# A nanobody on the helices of a hemerythrin-like protein

A lysine stood out at this site, offering a positive charge on a helical surface otherwise rich in glutamates and oily side chains. It belonged to a hemerythrin-like domain-containing protein, possibly represented here by a single domain, and the binder facing it was a nanobody. Nothing below was measured: every structure and every effect on binding is a prediction.

Target sequence: MVSGPGLKQVDSHAAIHEAALSEARELNDILTQLLKDEQKEKALEIAYITVEHWETRTLRHAEAEENGLYKDLVEESPELENDVIALTRDHNTMRYFVKKIKETLENEGINDEVLQQFHALVHVDMFHNLEEERILPHH

Starting nanobody: QVQLQESGGGLVQAGGSLRLSCAASGSSIIFKIMGWYRQAPGKQREFVAISFGEATAYAGSVKGRFTISRDNAKNTVYLQMNSLEPEDTAVYYCNVLDRTRDYWGQGTQVTVSA

Co-folded model of the target and the binder:
Amino acid sequence: MVSGPGLKQVDSHAAIHEAALSEARELNDILTQLLKDEQKEKALEIAYITVEHWETRTLRHAEAEENGLYKDLVEESPELENDVIALTRDHNTMRYFVKKIKETLENEGINDEVLQQFHALVHVDMFHNLEEERILPHH
Amino acid sequence: QVQLQESGGGLVQAGGSLRLSCAASGSSIIFKIMGWYRQAPGKQREFVAISFGEATAYAGSVKGRFTISRDNAKNTVYLQMNSLEPEDTAVYYCNVLDRTRDYWGQGTQVTVSA
């Protein structure tokens, strides 16, 4: 019977974040191999879809958190205000990287610096998700 | 292993619309990178559109006019082409990228008359 529907509400939130992050890692792995194989035209196509993936899966969700969950969390637990500020800073760091990547792709195309920035996004999001999980209410 | 079958091509007047379909078999398109490419006479095959999950991207020449979409239940990818121009005349190919290996359909001809 231990199927798990409703077993852990926090698990559902974390599963959304992990799925998006896993997809981003797969896209980064594809990009890495395409660049090693000098398939720059295909790599550029994948870079654009990777940017769209960050914007639609992760950053749209981040905006929803800032406008809902984070405000509720501080209202219920004012001692978490500094933690929420730090979590929001992670989102802004990711927004900065996505903006810079888009500018580089438009002006210069795909290169190793863009790939490094995609990897940086994954690392920031990993750290962010761990910290968010630590401070979210348990169920 | 995956097979792709395009359909929906034809002759259309400039300014008109067409909807291309790509039915996949042998493997699910869920979690796969799907795309549309085209090849005009005397030219190399060029990128048109790509889809992964909810994310989409387009070549600059078709952005705003073309829309890639998918129906995972039917294992099918679509290309809605609006405001067609004679320069859009080409054989259109469906593509799936499995890791770094491309698989292609046989193509469908789109001809846009002035």

Residues are numbered sequentially along each chain, not by an antibody scheme. The lysine was the target's K42, which began with a salt bridge to the binder's D102 and a hydrogen bond to its Y37. Next to it lay a hydrophobic patch formed by the target's L27, I46 and I49. Each mutant was built on, and compared with, the best design up to that point, called the template.

## CDR2 and CDR3 against the helices

Swapped into the template, the F52T/T100V changes were predicted to impair binding severely. The binder's F52, in CDR2, had rested on the target's E23 and L27, while T100, in CDR3, had lain against the target's Q33 and L34. The mutant could not be placed reliably on the target. Threonine offers far less surface than a phenyl ring, and valine keeps threonine's shape but lacks its hydroxyl. Either loss could have mattered, and this mutant could not separate them. The starting design remained the template.

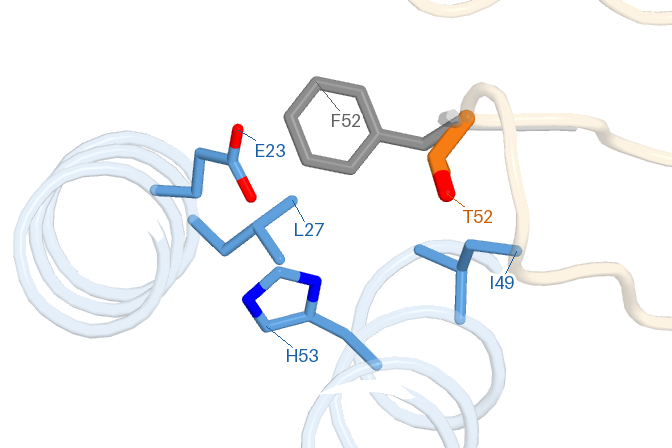
The F52T change laid onto the template's pose, with the old side chain in gray, the new one in orange and the target's E23, L27, I49 and H53 in blue. These views use one predicted model apiece and draw its polar contacts as dashes; the text goes by what most predictions agree on, which may be fewer bonds.

When A55E was applied, the modelled hold on the target weakened sharply. The binder's A55, in CDR2, had nestled against the target's I49, E52 and H53, but with glutamate there no dependable binding arrangement emerged. A longer, negatively charged side chain probably suited neither the space nor the acidic target residue E52. The alanine stayed.

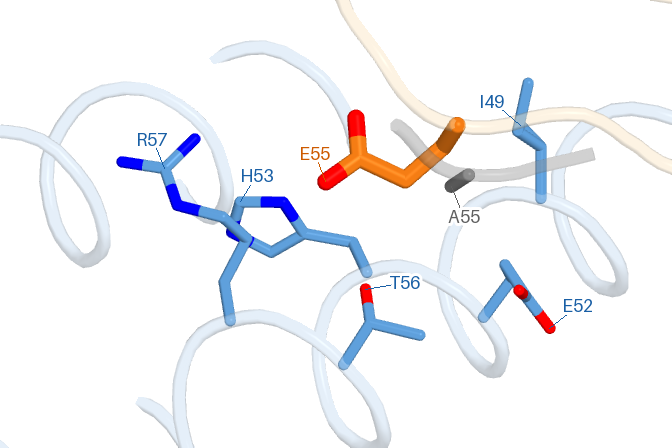
The A55E change near the target's I49, E52, H53, T56 and R57.

The D102Y mutant was a far worse predicted binder than the template. The binder's D102, in CDR3, had formed the salt bridge with the target's K42, and without it the nanobody had no convincing position. Tyrosine is bulky and uncharged, so it could not balance the lysine's charge as a carboxylate does. That pairing looked like an anchor, and the aspartate was retained.

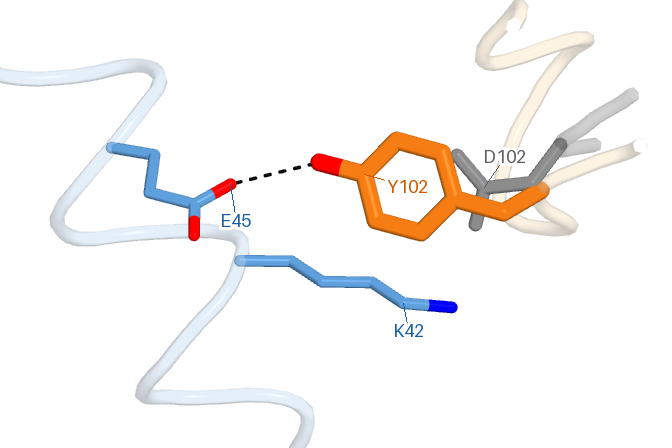
The D102Y change beside the target's K42 and E45.

## CDR2 around the target's Y48 and I49

For A57V, the computed verdict on binding was favorable. The binder's A57, in CDR2, had leaned on the target's Y48 alone, whereas valine reached both Y48 and I49. Nearby, the binder's I50 picked up a contact with the target's E45, and its F52 gained one with the target's H53. The extra methyl groups seemed to fill a small hydrophobic gap and help the loop settle. A57V became part of the template.

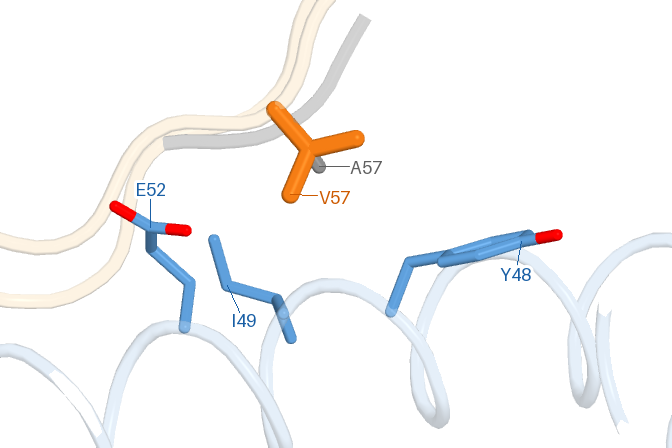
The A57V change with the target's Y48, I49 and E52.

Placed in this template, the V57L change greatly reduced predicted binding. Leucine still met the target's Y48 but lost I49, and the binder's F52 came away from the target's H53. Valine branches right next to the backbone, while leucine carries its bulk one carbon farther out. Taken with the alanine result, this suggested a space that rewarded a compact branch and had little room for more. Valine stayed.

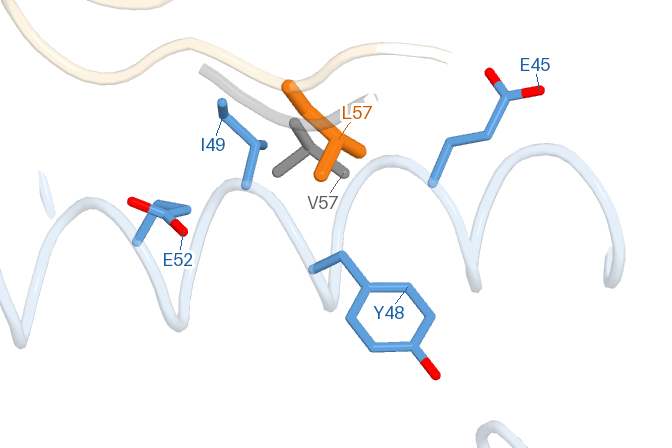
The V57L change among the target's E45, Y48, I49 and E52.

With S51D applied, the grip on the target was expected to weaken drastically. The binder's S51, in CDR2, had only grazed the target's I49, yet the aspartate mutant yielded no trustworthy complex. So faint a contact did not explain the result. A charge may have been costly near the hydrophobic patch, or may have disturbed the loop itself. The change was dropped.

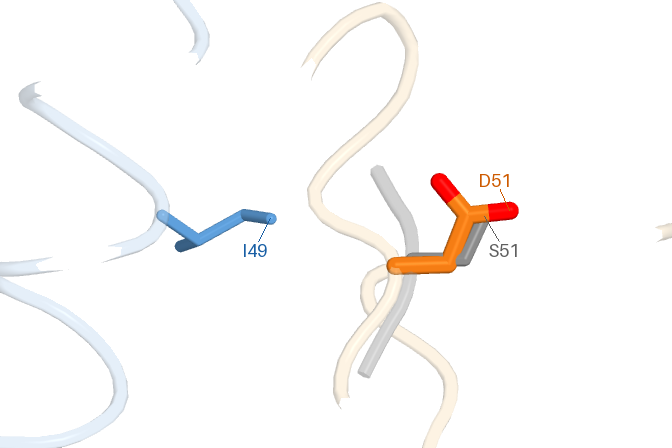
The S51D change laid onto the template's pose, next to the target's I49.

## The hydrophobic patch and its borders

The I33F mutant was modelled as a much poorer binder than the template. The binder's I33, in CDR1, had been tucked against the target's L27 and I46, and phenylalanine left the nanobody without a well-defined placement. Both side chains are hydrophobic, so shape was the likelier problem: a broad, rigid ring may not have fitted where isoleucine did. Isoleucine was kept.

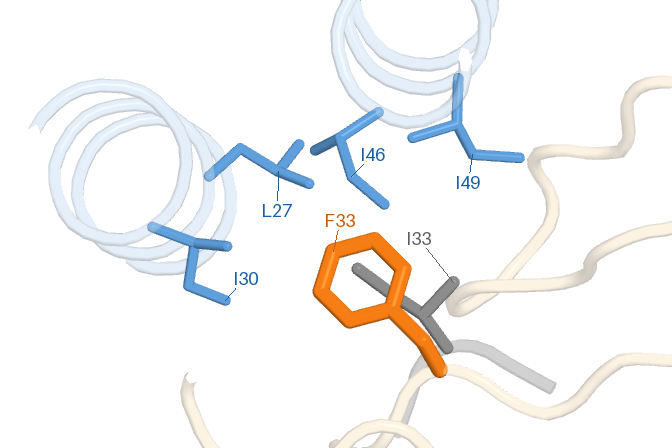
The I33F change facing the target's L27, I30, I46 and I49.

Looking at F52V, the predicted effect on binding was strongly unfavorable. The ring of the binder's F52 had spanned the target's E23, L27 and H53, and with valine no reliable complex was found. Valine preserved the oily character but presumably lacked the reach to cover that stretch. Shrinking position 52 was therefore damaging even without an accompanying change, and phenylalanine remained.

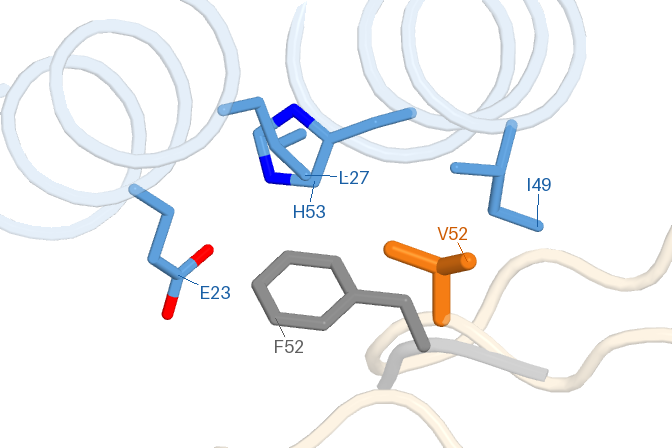
The F52V change laid onto the template's pose, with the target's E23, L27, I49 and H53.

Introduced into the template, the L97G change impaired predicted binding. The binder's L97, in CDR3, had pressed against the target's K42 and I46. The mutant adopted a different pose, in which the glycine merely brushed the target's D37 and Q39. Leucine can cover both an isoleucine and the hydrocarbon stem of a lysine, so removing it probably took away a support for the original orientation and loosened the loop. The template kept its leucine.

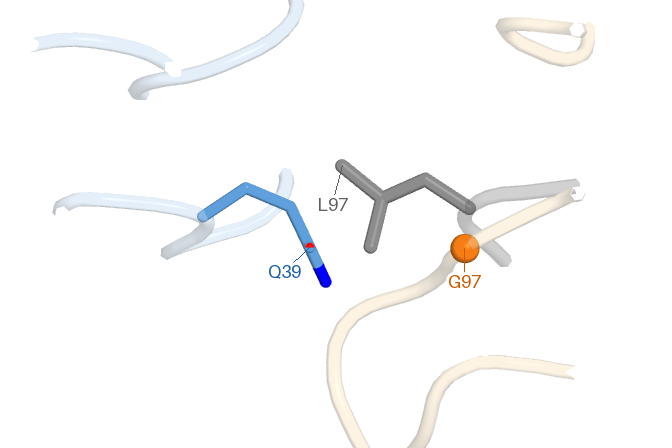
The L97G change near the target's Q39, with the template laid onto the mutant's pose.

When S51T was applied, modelled binding stayed about the same. Like serine, the threonine in CDR2 only skimmed the target's I49. The position evidently accepted either small, neutral hydroxyl side chain, which fitted the idea that aspartate's charge had been the trouble earlier. With no clear gain, the template kept serine.

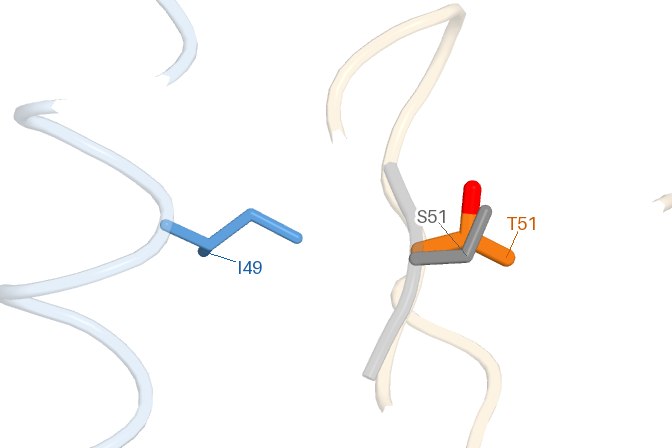
The S51T change next to the target's I49.

The F52L/D102Y mutant was expected to bind far less well than the template. It replaced both the binder's ring lying across the target's E23, L27 and H53 and its salt bridge partner for the target's K42, and no credible arrangement resulted. D102Y had already been very damaging alone in the starting design, so this mutant revealed little about leucine at position 52. Neither change was carried forward.

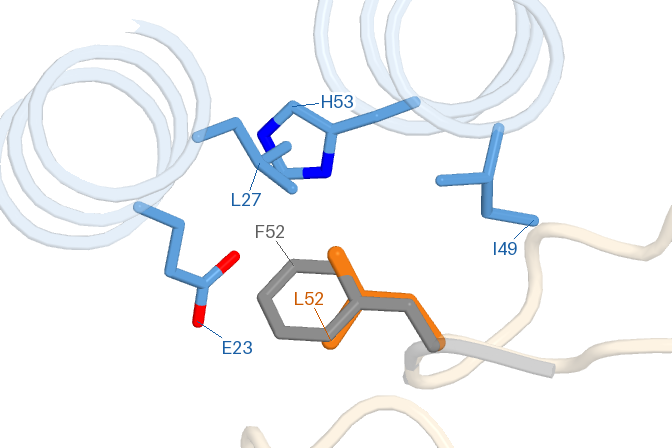
The F52L change from the F52L/D102Y mutant, with the target's E23, L27, I49 and H53.

## CDR1 and CDR2 toward the target's E23

For I50M/G53V, the binding prediction was favorable. Both positions lay in CDR2. The binder's I50 had contacted the target's E45 and I49, and methionine kept those while extending to I46. The binder's G53 had made no lasting contact, whereas valine rested against the target's E23. A flexible methionine may have followed the hydrophobic patch more closely, and valine may have covered the glutamate's hydrocarbon stem. Neither was tested alone, so the credit belonged to the pair, and both entered the template.

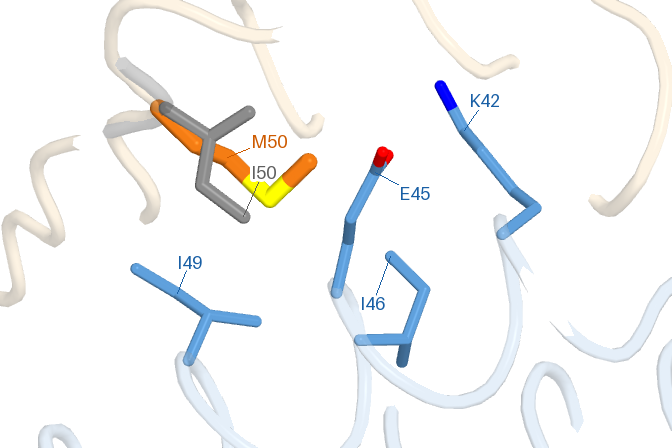
The I50M change from the I50M/G53V mutant, with the target's K42, E45, I46 and I49.

Swapped into that template, the F31G change boosted predicted binding. The binder's F31, in CDR1, had been only in glancing contact with the target's E23, and glycine was just as marginally in touch with the target's E26. These contacts did not account for the gain. Perhaps a large ring did little good beside an acidic rim, or glycine let the loop relax. F31G was carried forward.

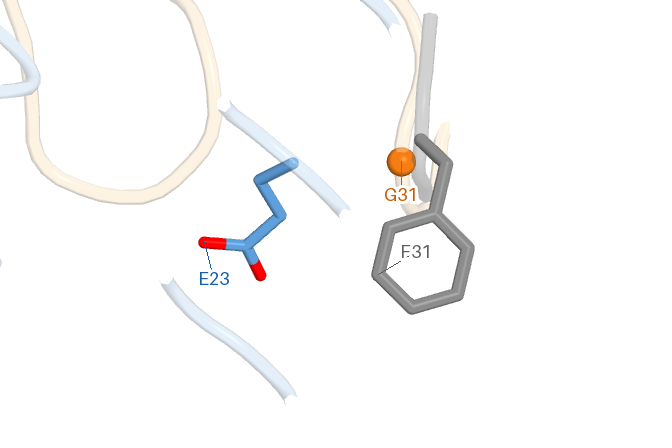
The F31G change near the target's E23.

When F52L was applied by itself, the computed hold on the target weakened. The binder's F52 had by then covered the target's E23, L27, I49 and H53, but leucine met only E26 and L27, and the nanobody shifted. The binder's I33 traded the target's I46 for I30, and its framework residue F47 traded the target's E45 for I49. Its M50 also lost the target's E45, while its V53 gained a backbone hydrogen bond to the target's E26. The new contacts apparently did not make up for the old ones, suggesting that the broad ring helped hold the interface in register. Phenylalanine stayed.

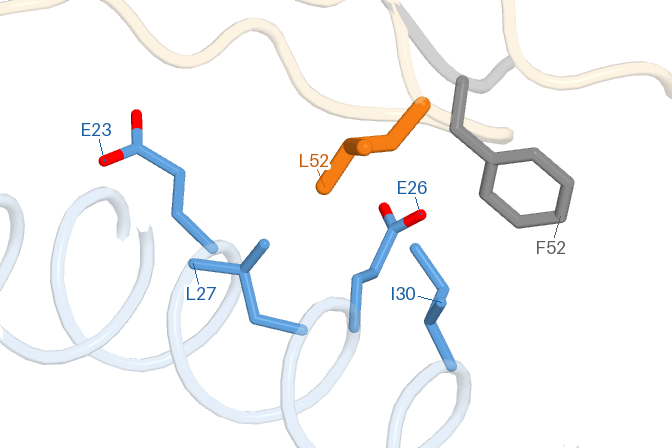
The F52L change with the target's E23, E26, L27 and I30, and the template laid onto the mutant's pose.

The F52H/A55P mutant was a worse predicted binder than the template. At the binder's position 52, histidine kept the target's E23, L27 and I49 but lost H53. At position 55, proline touched the target's I49, E52 and H53, just as alanine had. A new salt bridge between the binder's E54 and the target's R57 did not rescue the design. The smaller, more polar ring may have suited the patch less well, or proline may have strained CDR2, and the two effects could not be separated. Neither change was kept.

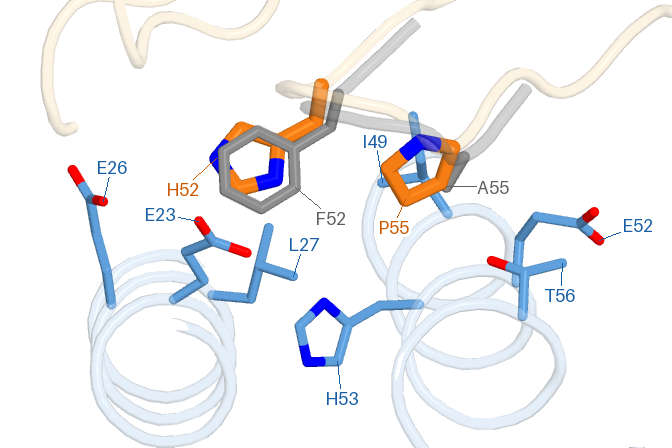
The F52H/A55P changes among the target's E23, E26, L27, I49, E52, H53 and T56.

## The whole interface

The best design overall carried F31G/I50M/G53V/A57V. It was predicted to bind far better than the starting nanobody, and its interface was modelled with confidence.

Final nanobody: QVQLQESGGGLVQAGGSLRLSCAASGSSIIGKIMGWYRQAPGKQREFVAMSFVEATVYAGSVKGRFTISRDNAKNTVYLQMNSLEPEDTAVYYCNVLDRTRDYWGQGTQVTVSA

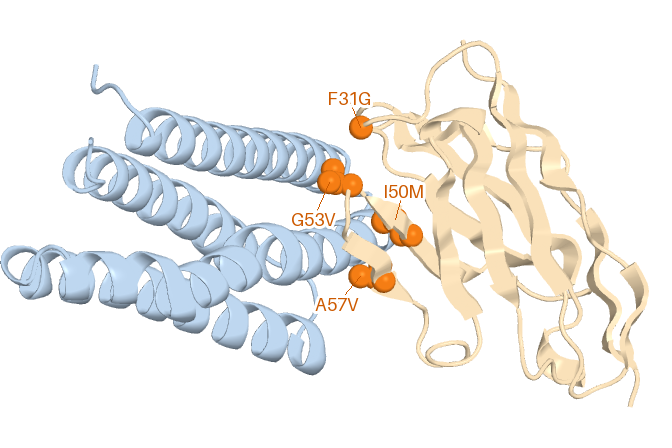
The final complex, with the target in pale blue, the binder in pale orange and the side chains that differ from the start as orange spheres.

On this target, the predictions favored a polar anchor beside closely fitted hydrophobic packing. The anchor centered on the target's K42, which took a salt bridge from the binder's D102, hydrogen bonds from its Y37 and N95, and cover from its L97. The binder's Y37 and F47 also engaged the target's E45, and its T100 rested on the target's Q33 and L34, though none of these three binder residues was changed alone.

Across the target's L27, I46, Y48 and I49, side chain shape mattered. The preferred binder residues were a broad phenyl ring at 52, isoleucine at 33, compact valine at 57 and, as a pair, methionine at 50 with valine at 53. Small residues suited the edges: glycine at 31, serine or threonine at 51, and alanine at 55.

The predictions argued against negative charge at the binder's positions 51 and 55, a ring at 33, the longer leucine at 57, and smaller side chains at 52 or 97. They also favored keeping the carboxylate at 102, paired with the target's lysine.